The target is D,D-heptose 1,7-bisphosphate phosphatase from Fibrobacterota.

Target sequence: MKKALFLDRDGVINIDCAYPHKPEQIIFSDGIFSLCKKALSKGYLLIVVTNQAGVAKGYFTEDDVKRLHDWMQQQFSDQGIKIDAFYYCPFHPDAKVQRYKKDSDCRKPKPGMILQALKDFNIDISKSLMVGDKESDRILLPGLRSVIIKSKYSAEKYDVVNLAEVERLL

Starting nanobody, numbered sequentially along its chain: QVQLVESGGGLVQPGGRLRLSCAASGFTEEPDMWQWYRQSPGTERELVAAITTLVDYIDYGDSVKGRFTISRDNAKTTVYLEMNSLKPEDTATYYCSAELLKEEYWGRGTQVTVSS

Computed backbone of the complex, before any changes:
Amino acid sequence: MKKALFLDRDGVINIDCAYPHKPEQIIFSDGIFSLCKKALSKGYLLIVVTNQAGVAKGYFTEDDVKRLHDWMQQQFSDQGIKIDAFYYCPFHPDAKVQRYKKDSDCRKPKPGMILQALKDFNIDISKSLMVGDKESDRILLPGLRSVIIKSKYSAEKYDVVNLAEVERLL
Amino acid sequence: QVQLVESGGGLVQPGGRLRLSCAASGFTEEPDMWQWYRQSPGTERELVAAITTLVDYIDYGDSVKGRFTISRDNAKTTVYLEMNSLKPEDTATYYCSAELLKEEYWGRGTQVTVSS
């Protein structure tokens, strides 16, 4: 069985600039490439899990999300890093776009995206780590450790202050 | 108390121009994003323009791209919508909105009517 580093996208991989969906909106977080290189050297799979409520709100489409993730993969590849998978949840219970109006099990903190990754990659959850910047990144899955970095969303409820401190946990 | 107040609406002929303002008060910190929406009777609200504050990114609805410009005052919490080359189909109530920490705030709207 393999171990995984699960990464939130917005606020962890990139600066959270409110509903980023195009490459020109992406500023990669300080330390993200170093963290990912360390994780790969320690045998972690790299898996992105992100709520993308902008789809549900009609701000952009699932195709926009997929295209952005393809672009992001190229940026990581240019650094010698392969992201093993990107998972996203386009649903929201208050969606403006009717087909996305759902309290889906894929929407963090519910574990649906993590559970899908377990099926796809044969992951040992007890050796794995979820990294996020929001309380919703404390995944409701026994045995998965979540680590929350300091942000305006985590306020006083953070475990570490930055990605360099996450790197030390690997 | 957060308040958003739109102004600058009115009656204008086709091809004309208007400038809408959205004055905000009561925010403890700068919103993450500002938006303009519009709505005609019997329709859903339509996104017109958005501007983010941390990374200055601007997006427009397809029907207004090239004709409308969103901007904000660096010193104050005011957002503008400059509307040029107005068409009858731009007739709607225009709403300002802001988002801070995933919480949405809305103004009461201002009417724009484009008619001969």

All structures and outcomes here are computed predictions, and none has been tested by experiment.

What do the mutations W34Y and K102Y do to the starting nanobody?

Prediction: Binding is predicted to be far weaker. In the binder, W34 in CDR1 has no steady contact with the target, while K102 in CDR3 rests against target Y153. The variant cannot be placed reliably on the target, so contacts do not reveal which mutation is responsible. The starting design remains the parent sequence.

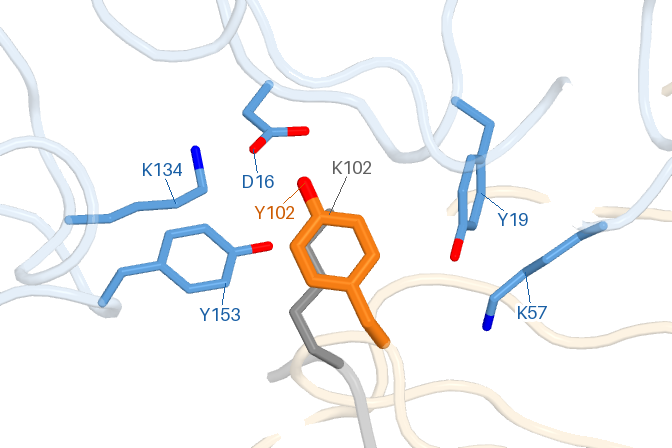
K102Y is shown with target Y19, K134 and Y153, with the old side chain gray, the new one orange and target residues blue. Only one of the repeated predictions is pictured each time, with dashes for its possible hydrogen bonds; the text counts only contacts that most of the models share.

What happens with V55I, Y57F and K102Y?

Prediction: Predicted affinity is far higher, and this variant becomes the parent sequence. In CDR2, binder I55 keeps valine's contact with target C17 and exchanges I27 for Q25. Binder F57, lacking tyrosine's hydroxyl, stays against target E24 and Q25 and adds K22. Binder Y102 keeps target Y153 and also reaches K134, while binder L54 loses target I15. Aromatic rings can lie along the carbon chains of lysines, which may explain the gain, though no mutation can be credited alone.

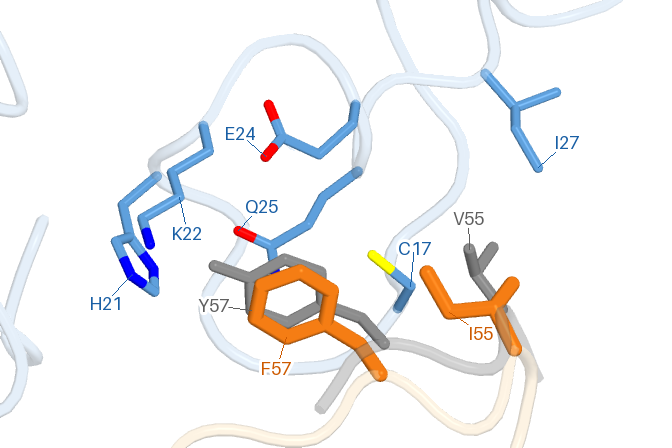
Y57F and V55I appear with target C17, K22, E24, Q25 and I27.

How does the new parent sequence respond to L54Y, I55V and D59E, all in CDR2?

Prediction: The modelled interface deteriorates sharply, and the mutations are dropped. In the parent, binder L54 and I55 both touch target C17, I55 also meets target Q25, and binder D59 grazes target H21. The variant has no dependable binding position. A bulky tyrosine beside a shorter valine may fit poorly around C17.

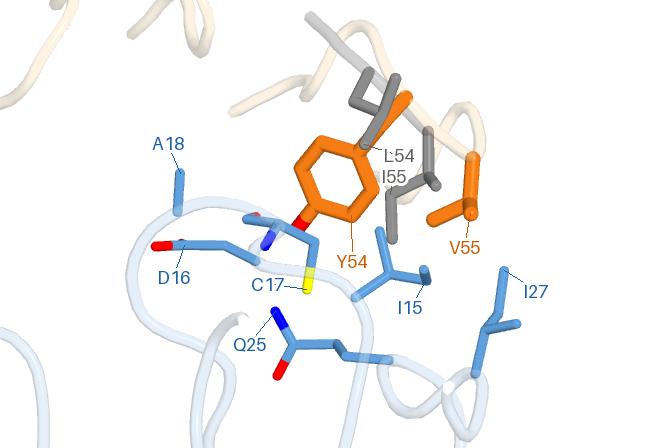
L54Y and I55V are drawn with target I15, C17, A18 and Q25.

What is the effect of M33V, E99S and Y102R?

Prediction: This variant is far inferior by the score and is set aside. Binder M33 in CDR1 had lain against target Y19 and Y59, and binder E99 in CDR3 had a hydrogen bond to target Y19 and a salt bridge with K57. The new geometry is uncertain, but serine cannot supply that charge, valine has less reach than methionine, and arginine removes the ring facing target K134 and Y153.

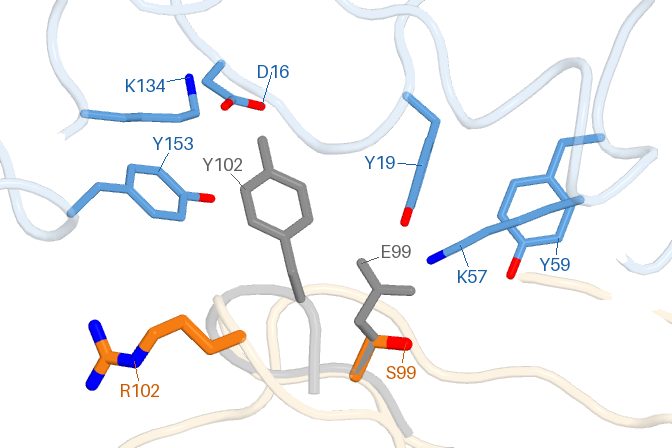
Y102R and E99S are overlaid on the parent's pose near target Y19, K57, K134 and Y153.

How do I55V, F57R and L101E change binding?

Prediction: The variant is predicted to bind much more weakly, so the parent stays. Binder V55 keeps target C17 but loses Q25, and binder E101 in CDR3 keeps target Y153 but loses K152. Binder R57 hydrogen bonds to the backbone of target C17 and A18 and still touches Q25, but gives up K22 and E24.

The nanobody also shifts. Its E30 and D32 gain hydrogen bonds to target K152 and Y153, respectively, while its Q35 and L54 part from target Y59 and C17. The new hydrogen bonds apparently do not make up for the lost contacts.

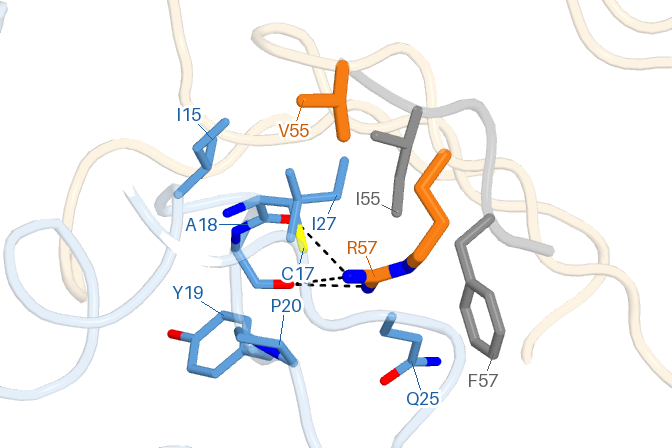
F57R and I55V are shown with target C17, A18, Q25 and I27.

What follows from D32K, L54I and I55V?

Prediction: These mutations are predicted to impair binding severely and are not kept. Binder D32 in CDR1 forms a salt bridge with target K152 in the parent, so lysine could turn attraction into repulsion. The other mutations reshape the side chains against target C17. With no reliable placement of the variant, either explanation is an inference.

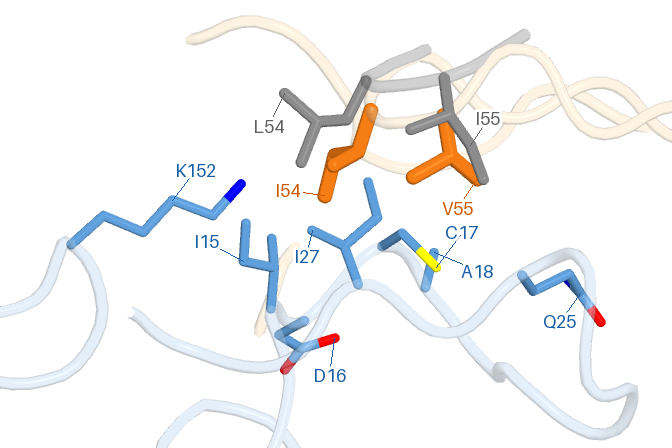
I55V and L54I are superimposed on the parent's pose beside target C17, A18 and Q25.

How does a variant with D32G, T52I and E104D fare?

Prediction: Predicted affinity is far lower, and the parent is retained. Glycine removes the charge paired with target K152, isoleucine enlarges a CDR2 residue that touches target A18, and aspartate shortens the CDR3 side chain bridging to target K57. Any of these could matter, but the new contacts cannot be assigned with confidence.

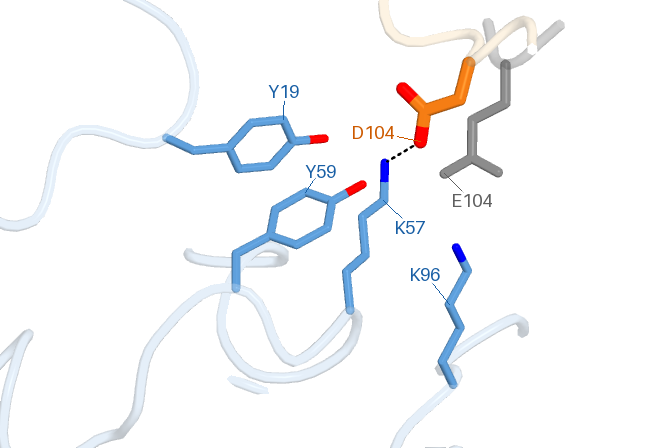
E104D is pictured with target Y19, K57, Y59 and K96.

What if CDR2 carries L54F, I55T and F57Y?

Prediction: The modelled interface deteriorates greatly, leaving the parent in place. The parent's hydrophobic side chains here cover target C17, K22, E24 and Q25, whereas the variant settles into no clear position. Extra bulk at binder position 54 and hydroxyl groups at 55 and 57 may disturb that fit.

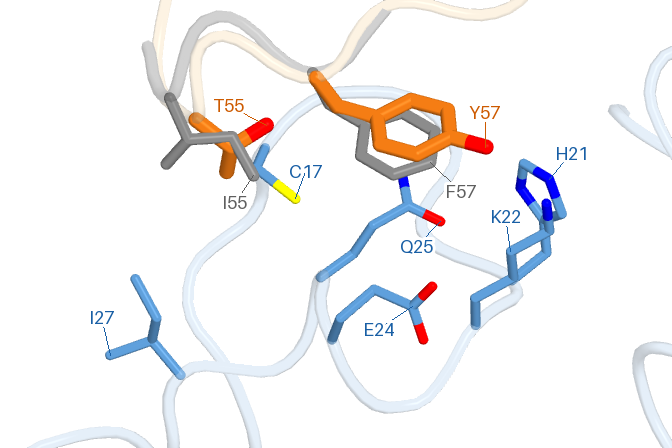
F57Y and I55T are laid onto the parent's pose with target C17, K22, E24 and Q25.

What do F57G and Y102N do together?

Prediction: The pair is far inferior by the score and is discarded. Glycine removes the ring that met target K22, E24 and Q25, and asparagine puts a small amide where a ring met target K134 and Y153. No trustworthy complex emerges, plausibly because contact surface is lost from both CDR2 and CDR3.

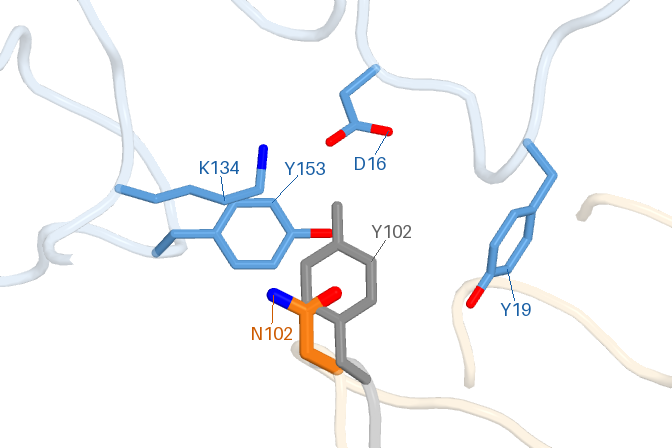
Y102N appears with target D16, Y19, K134 and Y153.

What happens when F57G is paired with E104Y?

Prediction: Much weaker binding is predicted, and the parent is unchanged. The binder again loses its ring against target K22, E24 and Q25, and neutral tyrosine cannot reproduce glutamate's salt bridge with target K57. The variant's placement is unresolved. Sharing F57G with the previous variant suggests that the ring matters, without isolating its effect.

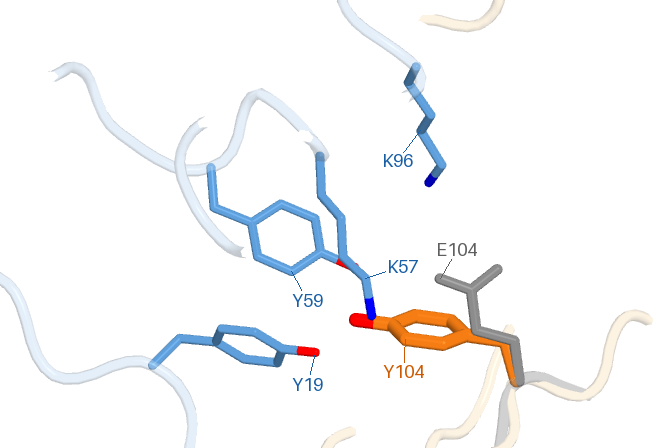
E104Y is overlaid on the parent's pose near target K57, Y59 and K96.

How do L54M and Y102I affect the interface?

Prediction: The modelled interface deteriorates badly, so neither is kept. Methionine is more flexible than the leucine that touched target C17, and branched isoleucine lacks the flat face that tyrosine offered target K134 and Y153. Hydrophobic character alone may be insufficient, although the variant is too uncertainly positioned to show why.

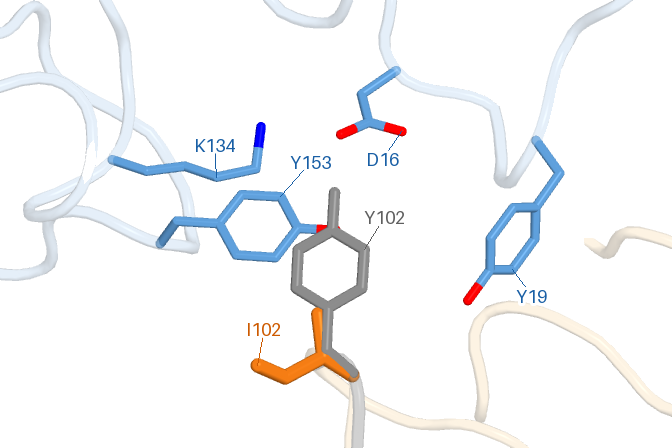
Y102I is drawn with target D16, Y19, K134 and Y153.

What is the result of I55R and D59T?

Prediction: Predicted affinity is much lower, and the parent stands. Binder R55 touches target I27 instead of C17 and Q25, while binder T59 only brushes target H21 and Y59. The binder's framework residues Y37 and L47 gain contact with target Y59, including a hydrogen bond from Y37. Losing isoleucine's fit may outweigh those additions.

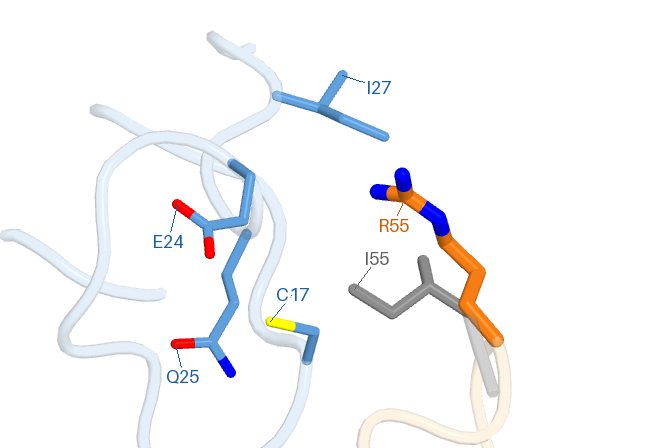
I55R is shown among target C17, E24, Q25 and I27.

What about D32E, I55R and L101A?

Prediction: The combination is predicted to impair binding greatly and is dropped. Glutamate keeps the charge facing target K152 but changes its reach, arginine replaces the isoleucine at target C17 and Q25, and alanine trims the side chain against target K152 and Y153. There is no credible bound arrangement to help separate these effects.

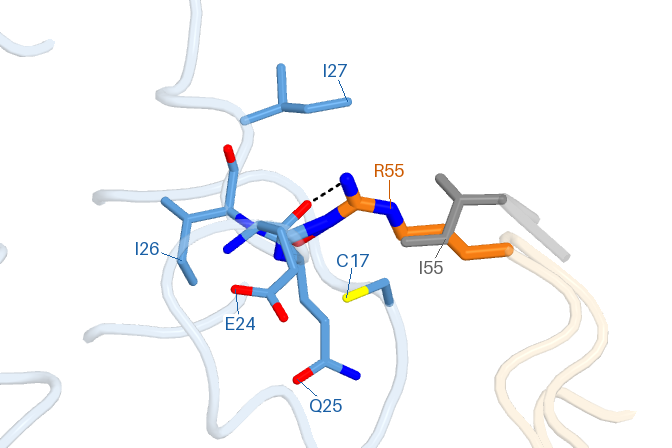
I55R is pictured with target C17, Q25, I26 and I27.

How does the parent sequence respond to T52I, F57T and E99I?

Prediction: By the score, the variant is far inferior, and it is not carried forward. It adds bulk beside target A18, removes the ring at target K22, E24 and Q25, and eliminates the carboxylate that engaged target Y19 and K57. Its own contacts are uncertain, but isoleucine's side chain can replace neither the hydrogen bond nor the salt bridge.

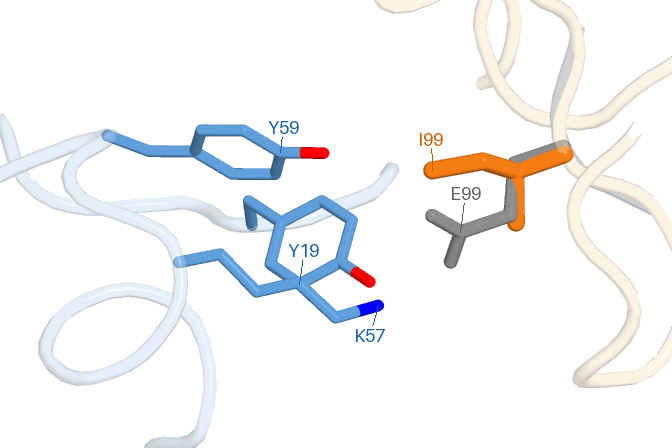
E99I is superimposed on the parent's pose with target Y19, K57 and Y59.

What comes of Y102F and E104D in CDR3?

Prediction: The variant is predicted to bind far more weakly, so the parent remains. The ring facing target K134 and Y153 loses only a hydroxyl, and the acid facing target K57 shortens by one carbon, yet no convincing complex forms. The hydroxyl, the acid's reach or both may matter; the contacts do not settle it.

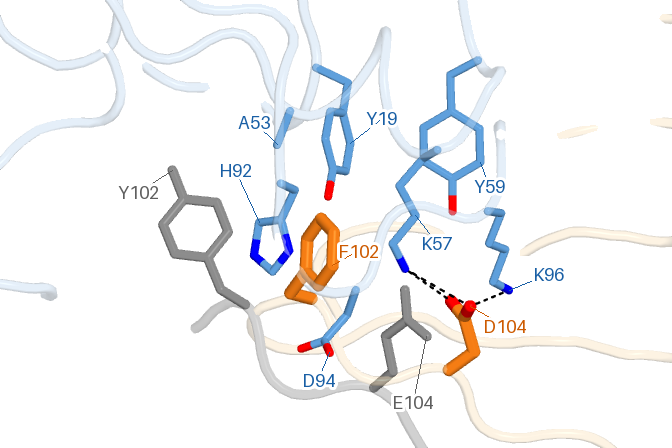
Y102F and E104D appear with target Y19, K57, Y59 and K96.

What happens with W34Y and L101Y?

Prediction: The modelled interface improves, and both mutations are kept. Binder position 34 still has no steady target contact, and binder Y101 touches target K152 and Y153, as leucine did. A broad ring may fit that lysine and tyrosine better, but the unchanged partners do not establish this, and W34Y could act indirectly. The design now includes both W34Y and K102Y, which fared poorly together in the starting sequence, so their effect appears to depend on the surrounding residues.

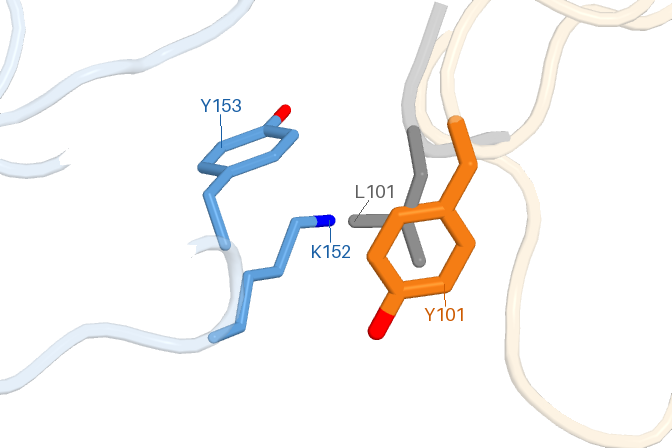
L101Y is shown with target K152 and Y153.

This variant is the best overall, carrying W34Y, V55I, Y57F, L101Y and K102Y. Its predicted affinity is far higher than the starting nanobody's, and its interface is modelled with moderate confidence.

Final sequence: QVQLVESGGGLVQPGGRLRLSCAASGFTEEPDMYQWYRQSPGTERELVAAITTLIDFIDYGDSVKGRFTISRDNAKTTVYLEMNSLKPEDTATYYCSAELYYEEYWGRGTQVTVSS

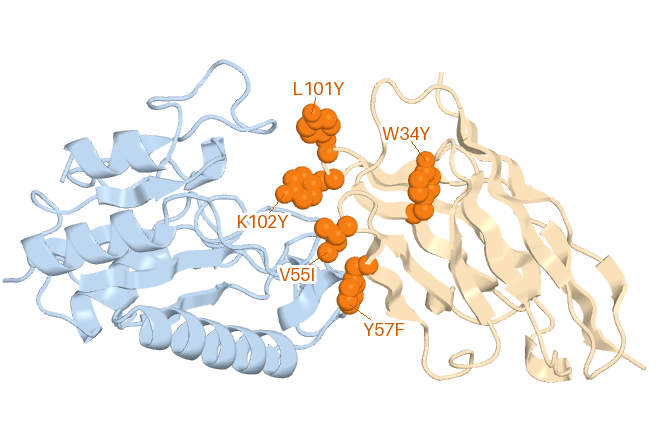
The whole final complex shows the target in pale blue, the binder in pale orange and the side chains that differ from the start as orange spheres.

Against this target, the predictions favor aromatic and hydrophobic contacts supported by acids that reach its lysines. In the binder's CDR2, that means L54 and I55 at target C17, and F57 against target K22, E24 and Q25. In CDR3, it means tyrosines at 101 and 102, which share target Y153 and meet K152 and K134, respectively.

The favored design also keeps binder D32 paired with target K152, binder E99 with target Y19 and K57, and binder E104 with a target lysine, now K96 rather than K57. Binder M33 lies against target Y19 and Y59, binder T52 touches target A18, and binder Y37 and D59 hydrogen bond to target K96 and H21, respectively.

Because every variant combines mutations, advice on single positions is tentative. The predictions disfavor combinations that remove the rings at binder positions 57 or 102, put charged or polar residues at 55, or remove, reverse or resize the acids at 32, 99 and 104.